Scientist: The target is a glyoxalase from Flavobacteriales, possibly just one domain of it, and the site is a mostly helical surface together with the chain's C-terminal tail. The binder is a nanobody.

The target sequence is: MTNKERPKINVSNRREVHLELEMFQNKVLRPILKMQHDIILKTFHNHIEKSSIKWTKLNQIKKIKCINDELSKNLQIKHLIIGLIVGHLNDLELDQYLRNTKEYNKRIIQMTKQRIQSTINF

The starting nanobody is: QVQLVESGGGLVQAGGSLTLSCVASGRTLSTQNSGWFRQAPGKEREFVAAITAFEGNTNYADSVKGRFTISRDDAKNTVYLQMNSLKPEETAVYYCAAWRNGLRGYSNPLGDYWGQGTQVTVSS

Structure prediction before any mutation:
Amino acid sequence: MTNKERPKINVSNRREVHLELEMFQNKVLRPILKMQHDIILKTFHNHIEKSSIKWTKLNQIKKIKCINDELSKNLQIKHLIIGLIVGHLNDLELDQYLRNTKEYNKRIIQMTKQRIQSTINF
Amino acid sequence: QVQLVESGGGLVQAGGSLTLSCVASGRTLSTQNSGWFRQAPGKEREFVAAITAFEGNTNYADSVKGRFTISRDDAKNTVYLQMNSLKPEETAVYYCAAWRNGLRGYSNPLGDYWGQGTQVTVSS
């Protein structure tokens, strides 16, 4: 008598993927961003100094918008910031990052925006 | 690793002035938000004043606006609190703190680094 094994049905793992992203963000990425706090801020300000942006002429609202725009649109600073964080991943963490680089990069950039904006207002 | 050392506390008469200093070592204050908190006997630690990294934007508790001034000298890695027109109720231990996040949304600020505190006593 042959026993037929039920095929394993893939259940939607959207909640599991979201939880995995949040755990990696909070347990791996956020500690690295905090460790790299000074370097992130100095790197961003050096980028602004070398740009054509008239930073000192911007009010606080426009400075916040500038931070958002540069980290969303300028690939040079964006990739540099991502590299500052990704370079601190161990082998297992890097494997996890590489399985979903698009989402992890988005979270790195979001957290970086918030970190730099803390220099503008409280 | 990172140390914050306060100085400038002491005894002063009501209406008098004091300047507190906080020298940082191990990390530059120019990349840190920093400021002053105080704790009177039997009370919770309360925010006094803060200055942001780089931009040097300032924020004050309502009770000290117009009387206290926070500033930072990046060359000396030092944050200052100029306290004028001091009142007896401002008797407290004053703490220097530095942190890597803003104060928005904090009811009990959890600074990353704290000094040991300096006593300010305002006699009536």

How do they meet?

Colleague: Every structure and outcome here is computed, and none is measured in an experiment. Numbering runs sequentially along each chain, without an antibody scheme. The nanobody's CDR1 loop lies by the target's H37 and D38. CDR2 reaches from the target's L41 and H45 to K63 and the tail, while CDR3 meets its K34, R115 and terminal F122. Each candidate is built on the baseline, the best design so far, and compared with it.

Scientist: What happens with L103→F + D112→Y, both in CDR3?

Colleague: This candidate is predicted to bind far worse. In the baseline, L103 rests against the target's F122, and D112 forms a salt bridge with the target's K34. Phenylalanine adds bulk and tyrosine removes a negative charge. Either could be responsible, and there is no reliable pose from which to read new contacts.

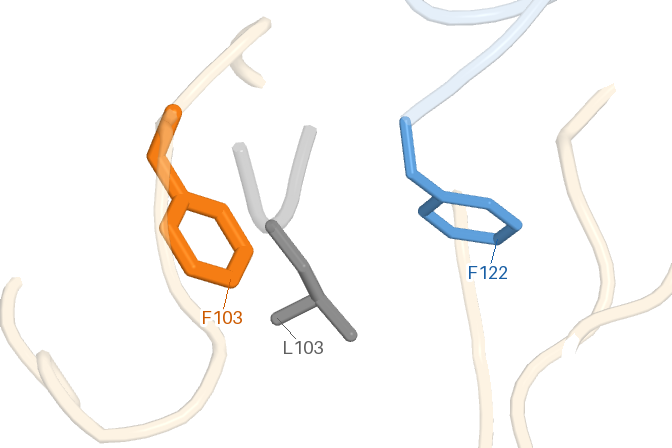
L103→F is overlaid on the earlier pose near target F122, with the old side chain gray, the new one orange and the target's residues blue. These views use one predicted model apiece and draw its polar contacts as dashes; the discussion ignores those that don't recur across predictions.

Scientist: What about A53→V + D112→N?

Colleague: The pair is a large predicted loss. A53 in CDR2 sits against the target's T119, where a branched valine would need more room, and asparagine neutralizes the partner of the target's K34. The candidate cannot be placed with confidence, and this result alone doesn't separate the changes.

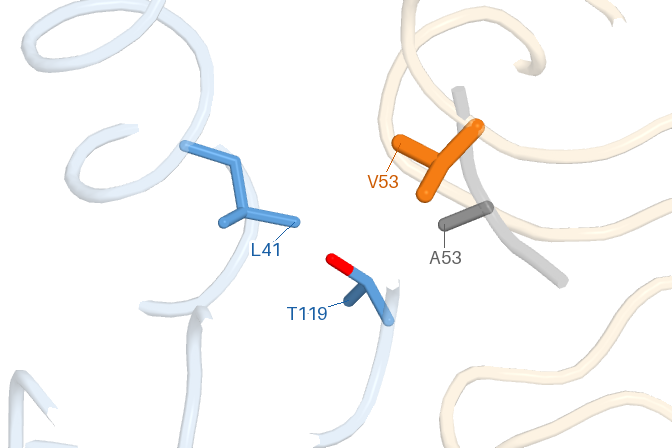
A53→V is shown with target L41 and T119.

Scientist: How does I51→D + T52→S fare in CDR2?

Colleague: It underperforms badly in silico. I51 only grazes the target's F122, whereas T52 hydrogen-bonds to the target's T119 backbone and nestles against T119 and F122. No dependable pose emerges. Serine keeps the hydroxyl but loses a methyl group, while aspartate puts a charge where the nanobody's fold may need a hydrophobic residue.

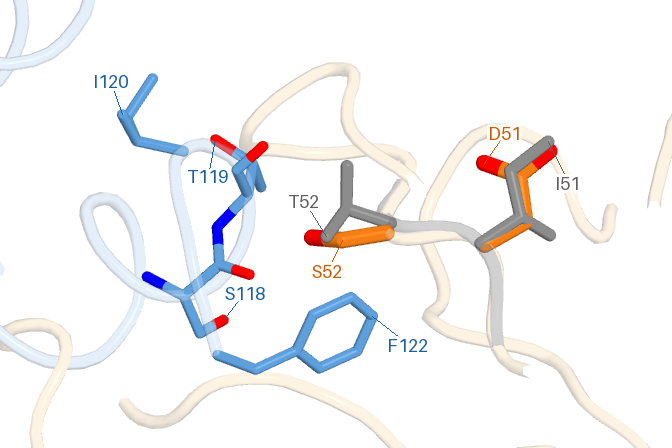
I51→D + T52→S is overlaid on the earlier pose beside target S118, T119, I120 and F122.

Scientist: And D112→N by itself?

Colleague: That is far less likely to bind, by the model. Asparagine is nearly the size of aspartate and can still hydrogen-bond, but it cannot form the salt bridge to the target's K34. Since so modest a change leaves no convincing pose, the charge probably matters. Its removal could also account for the earlier pairs that altered D112.

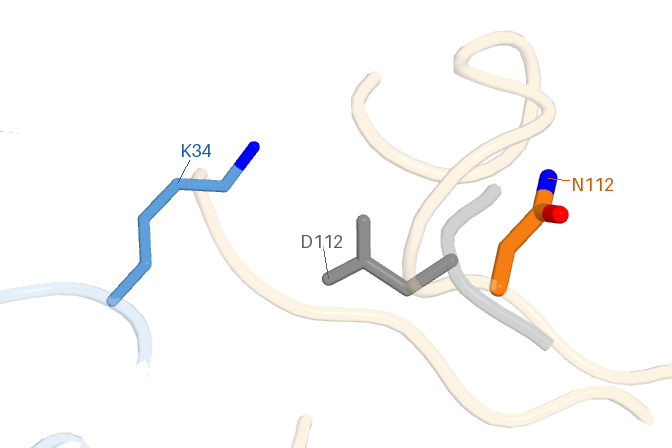
D112→N is shown with target K34.

Scientist: What comes of A50→L + L103→W?

Colleague: Together they are predicted to diminish binding sharply. A50 in CDR2 and L103 in CDR3 both touch the target's F122, and both replacements are larger. They may crowd the space that ring occupies, although the new arrangement is too uncertain to confirm it.

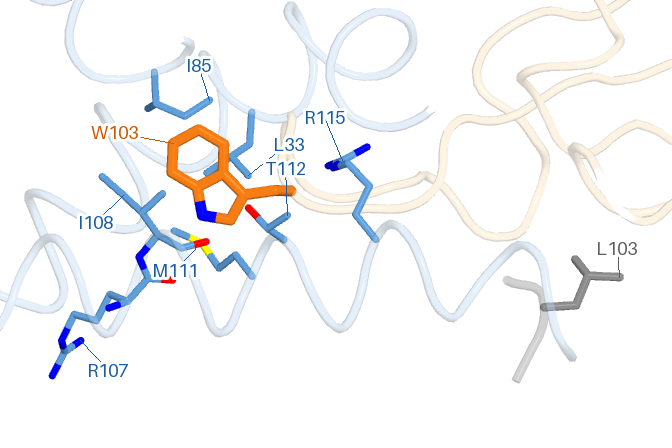
L103→W is overlaid on the earlier pose among target residues including I108, M111 and R115.

Scientist: In CDR1, what does N33→L do?

Colleague: It gives a large predicted loss. N33 hydrogen-bonds to the backbone of the target's S118. Leucine is similar in size but has no polar group to offer, so losing that bond plausibly explains why the nanobody finds no settled position.

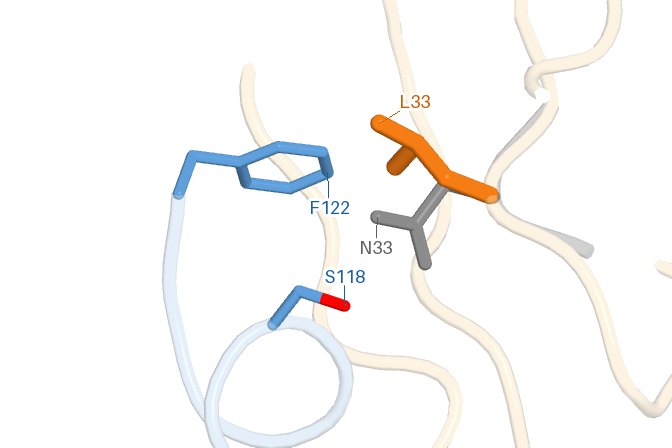
N33→L is overlaid on the earlier pose by target S118 and F122.

Scientist: How about L103→V?

Colleague: It is predicted to bind better, and becomes the baseline. Leucine leans on the target's F122, while the shorter valine gives that up and just brushes the target's S118. Meanwhile the nanobody's Y106 comes to rest against F122. The benefit may be indirect, with a smaller side chain letting the aromatic rings meet.

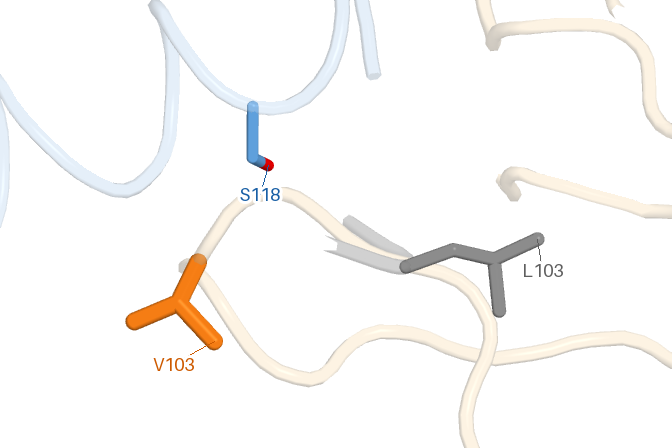
L103→V is shown near target S118, with the old binder overlaid on the new pose.

Scientist: With V103 carried forward, what does L29→F do?

Colleague: It underperforms by a wide margin in silico. L29 in CDR1 has no consistent contact with the target, and the candidate has no trustworthy pose, so contacts don't explain this. Perhaps the larger ring disturbs the loop's own shape.

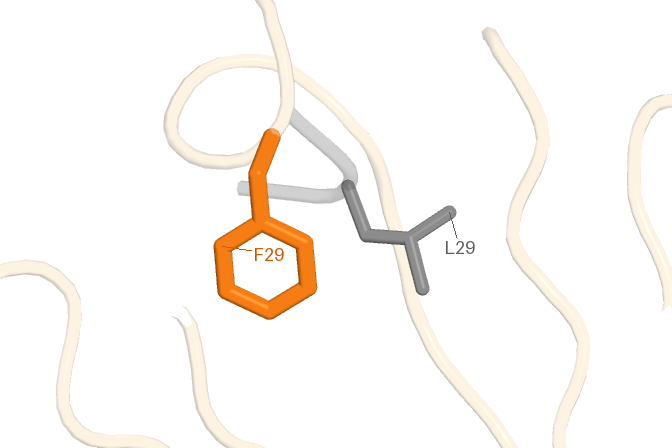
L29→F is shown with no target residue close enough to draw.

Scientist: What about E55→D + R100→T?

Colleague: That candidate is predicted to bind much worse. E55 in CDR2 forms a salt bridge with the target's K63, hydrogen-bonds to its W55 and touches its I120. R100 in CDR3 lies along the target's K34 and H37, with hydrogen bonds to the K34 backbone and, through its own backbone, to R115. Aspartate keeps the charge but may not reach glutamate's partners. With the pose unresolved, neither change can be singled out.

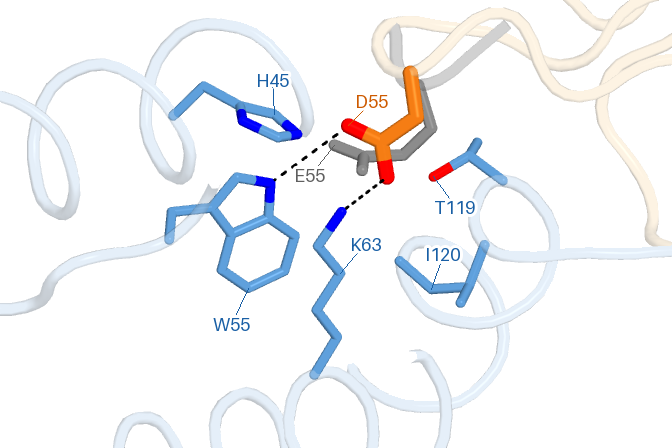
E55→D is shown with target H45, W55, K63, T119 and I120.

Scientist: And N57→S + R100→V?

Colleague: The predicted loss is large. N57 in CDR2 hydrogen-bonds to the target's I120 backbone, whereas serine merely skims its F122. Valine loses arginine's hydrogen bonds and makes only glancing contact with the target's H37, S118 and T119. The whole nanobody shifts: its R27 and Q32 lose their bonds to the target's D38, and its T52 loses the bond to T119. R27 instead meets the target's H37 and K34 backbone, close to the like charge of R115. Local changes can thus rearrange distant contacts.

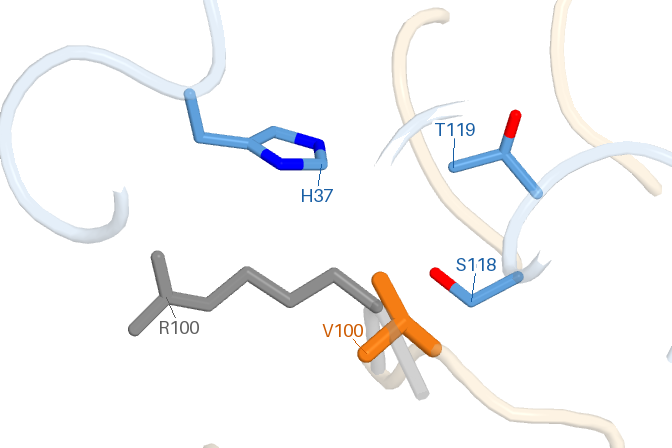
R100→V is shown by target H37, S118 and T119, with the old binder overlaid on the new pose.

Scientist: What is the result of A53→E + N101→D?

Colleague: It is much less likely to bind, by the model. A53 fits against the target's T119, and N101 in CDR3 lightly touches its K34 and R115. An acid might seem suited to those basic neighbours, but no credible pose supports such a pairing. Glutamate may also be too long or too charged for alanine's place.

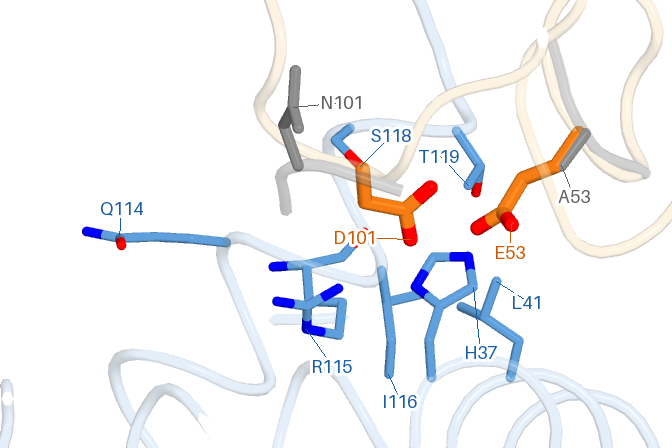
A53→E + N101→D is overlaid on the earlier pose near target residues including H37, L41, R115 and T119.

Scientist: What does R100→Y do alone?

Colleague: It is predicted to diminish binding greatly. Arginine's flexible chain follows the target's K34 and H37 and bonds to the K34 backbone. With tyrosine the placement becomes uncertain, possibly because a broad, rigid ring cannot fit there while presenting its hydroxyl usefully.

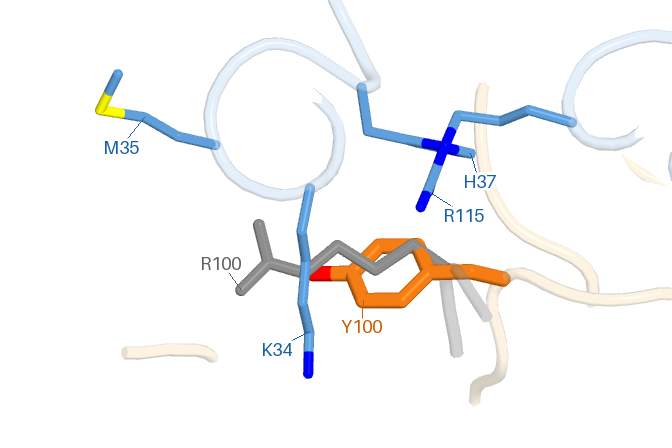
R100→Y is shown with target K34, M35, H37 and R115.

Scientist: How does G102→R + D112→E turn out?

Colleague: It underperforms heavily in silico. G102 in CDR3 makes a backbone-to-backbone hydrogen bond with the target's R115, so arginine brings bulk and positive charge to a close approach that is already basic. Glutamate preserves the charge facing the target's K34 but lengthens the side chain. Either might spoil the fit, and no clear pose distinguishes them.

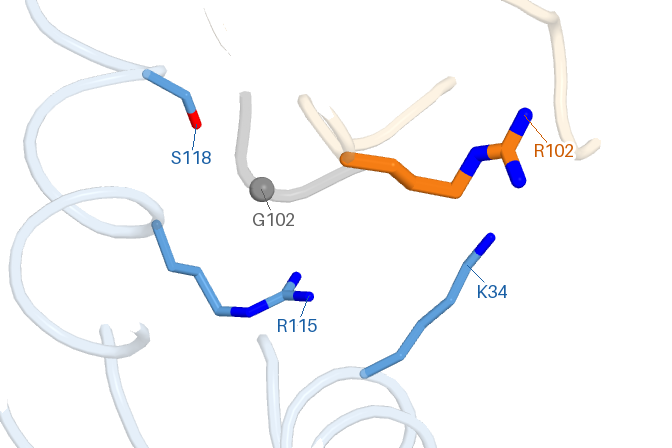
G102→R is overlaid on the earlier pose beside target K34, R115 and S118.

Scientist: And N33→Y + N101→F?

Colleague: The pair is predicted to bind far worse. It replaces the amide bonded to the target's S118 backbone, along with the one loosely adjoining its K34 and R115. Aromatic rings may be too bulky for these polar spots, but the complex is too poorly defined to tell.

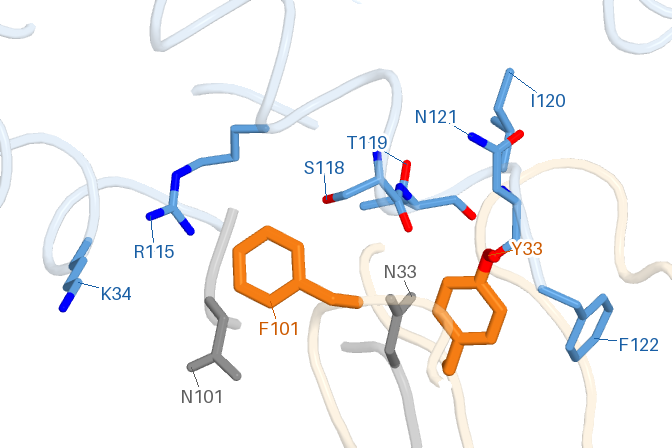
N33→Y + N101→F is shown with target residues including K34, R115, S118 and F122.

Scientist: What about Q32→I + R100→T?

Colleague: This is a predicted gain, and both changes join V103 in the baseline. Q32 in CDR1 hydrogen-bonds to the target's D38, while isoleucine only brushes H37 and D38. T100 keeps the contact with the target's H37 and the backbone bond to R115, and now bonds to K34 through both its backbone and its side chain. Removing a positive charge near K34 may help too. Still, R100→T also appears in the predicted loss with E55→D, so its partner change matters, and neither change here earns the credit alone.

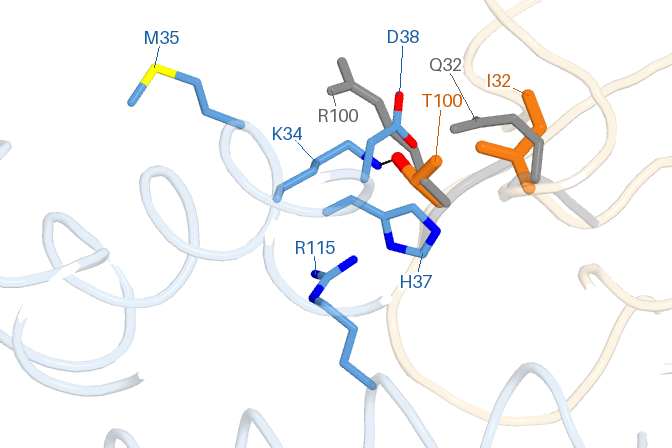
Q32→I + R100→T is shown with target K34, M35, H37, D38 and R115.

Scientist: From that baseline, what does N33→R + N59→L do?

Colleague: It is predicted to bind worse. R33 keeps the bond to the target's S118 backbone, adds one to its N121 backbone and touches F122. In CDR2, L59 contacts F122 as asparagine does. Elsewhere, the nanobody's E55 gains contact with the target's T119, but A53 loses it, and T100 loses its hydrogen bonds to the target's K34. Those losses may outweigh the additions at the tail.

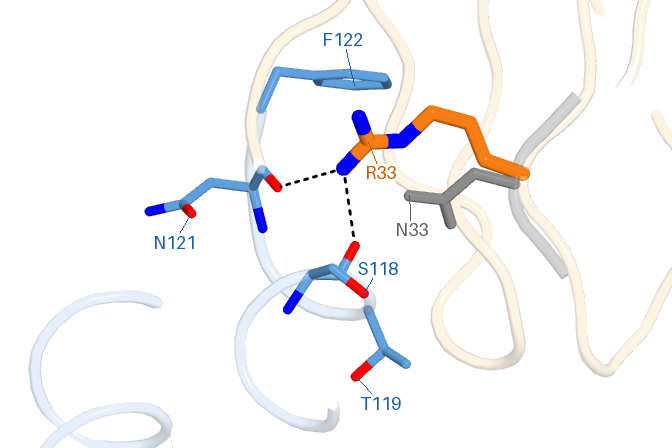
N33→R is shown with target S118, T119, N121 and F122.

Scientist: How does A50→Y + A53→S fare?

Colleague: It is far less likely to bind, by the model. These alanines sit against the target's F122 and T119, respectively. Tyrosine may overfill the first spot, and serine adds polarity to the second. Without a reliable pose, the cause stays open.

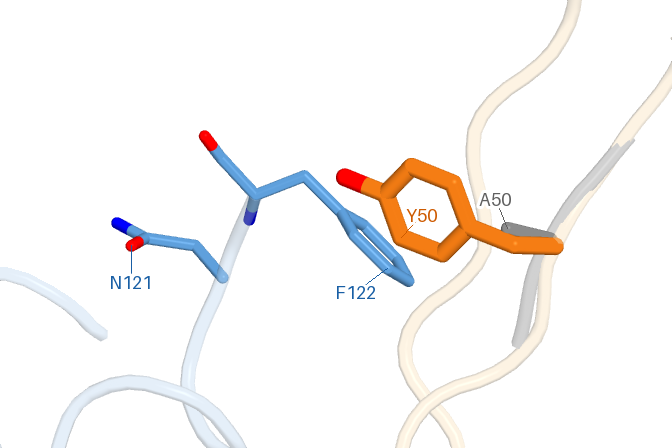
A50→Y is overlaid on the earlier pose near target N121 and F122.

Scientist: And A50→P?

Colleague: Predicted binding is about unchanged, so the baseline keeps alanine. Proline is compact and still meets the target's F122. The nanobody's T52 gains contact with the target's N121, and its R104 with S118, while its N59 loses contact with F122. These shifts seem to balance out.

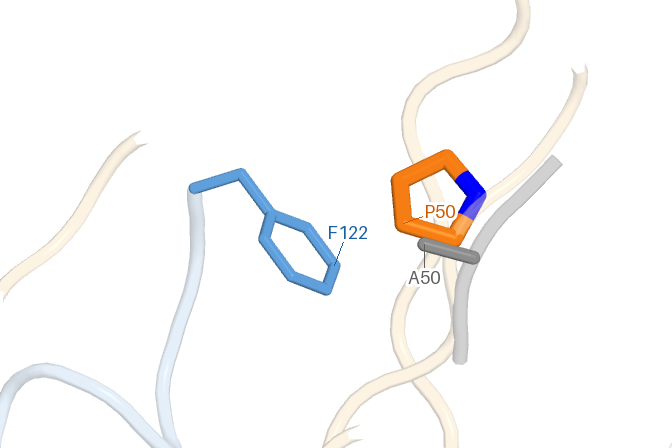
A50→P is shown with target F122.

Scientist: Which design comes out best overall?

Colleague: The one carrying Q32→I + R100→T + L103→V. It is predicted to bind far better than the start, though confidence in its modelled interface is only moderate.

Its sequence is: QVQLVESGGGLVQAGGSLTLSCVASGRTLSTINSGWFRQAPGKEREFVAAITAFEGNTNYADSVKGRFTISRDDAKNTVYLQMNSLKPEETAVYYCAAWTNGVRGYSNPLGDYWGQGTQVTVSS

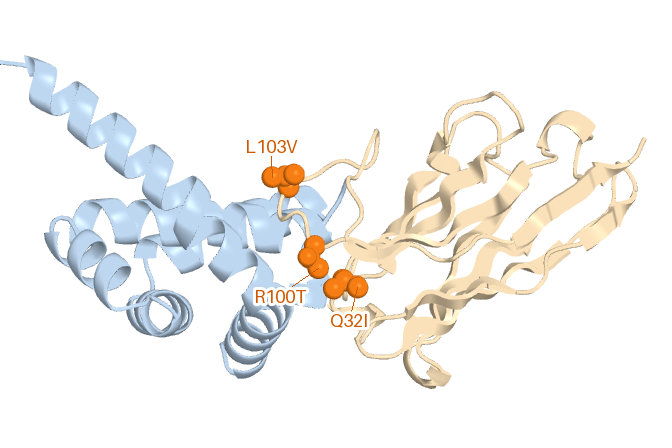
The whole final complex has the target in pale blue and the binder in pale orange, with the changed side chains I32, T100 and V103 as orange spheres.

Scientist: So what does this target want from a binder?

Colleague: The predictions favor complementary charges across the helices: binder D112 with target K34, binder R27 with target D38, and binder E55 with target K63. The evidence is clearest for the acid at 112. They also favor compact polar side chains, with binder N33, T52 and N57 bonding to the target's backbone from S118 to I120, binder T31 to D38, and binder T100, accompanied by I32, to K34.

For nonpolar contact, the binder's F54 covers the target's L41 and H45, while its A50, T52, N59, R104 and Y106 surround the target's F122. The predictions favor small residues nearby, with alanine or proline at binder position 50 and valine at 103.

In the binder, they argue against neutralizing D112, making N33 hydrophobic, or placing an aromatic ring at 29 or 100. Extra bulk at 50, 53 and 101 through 103 also looks unfavorable, although that evidence comes only from paired changes.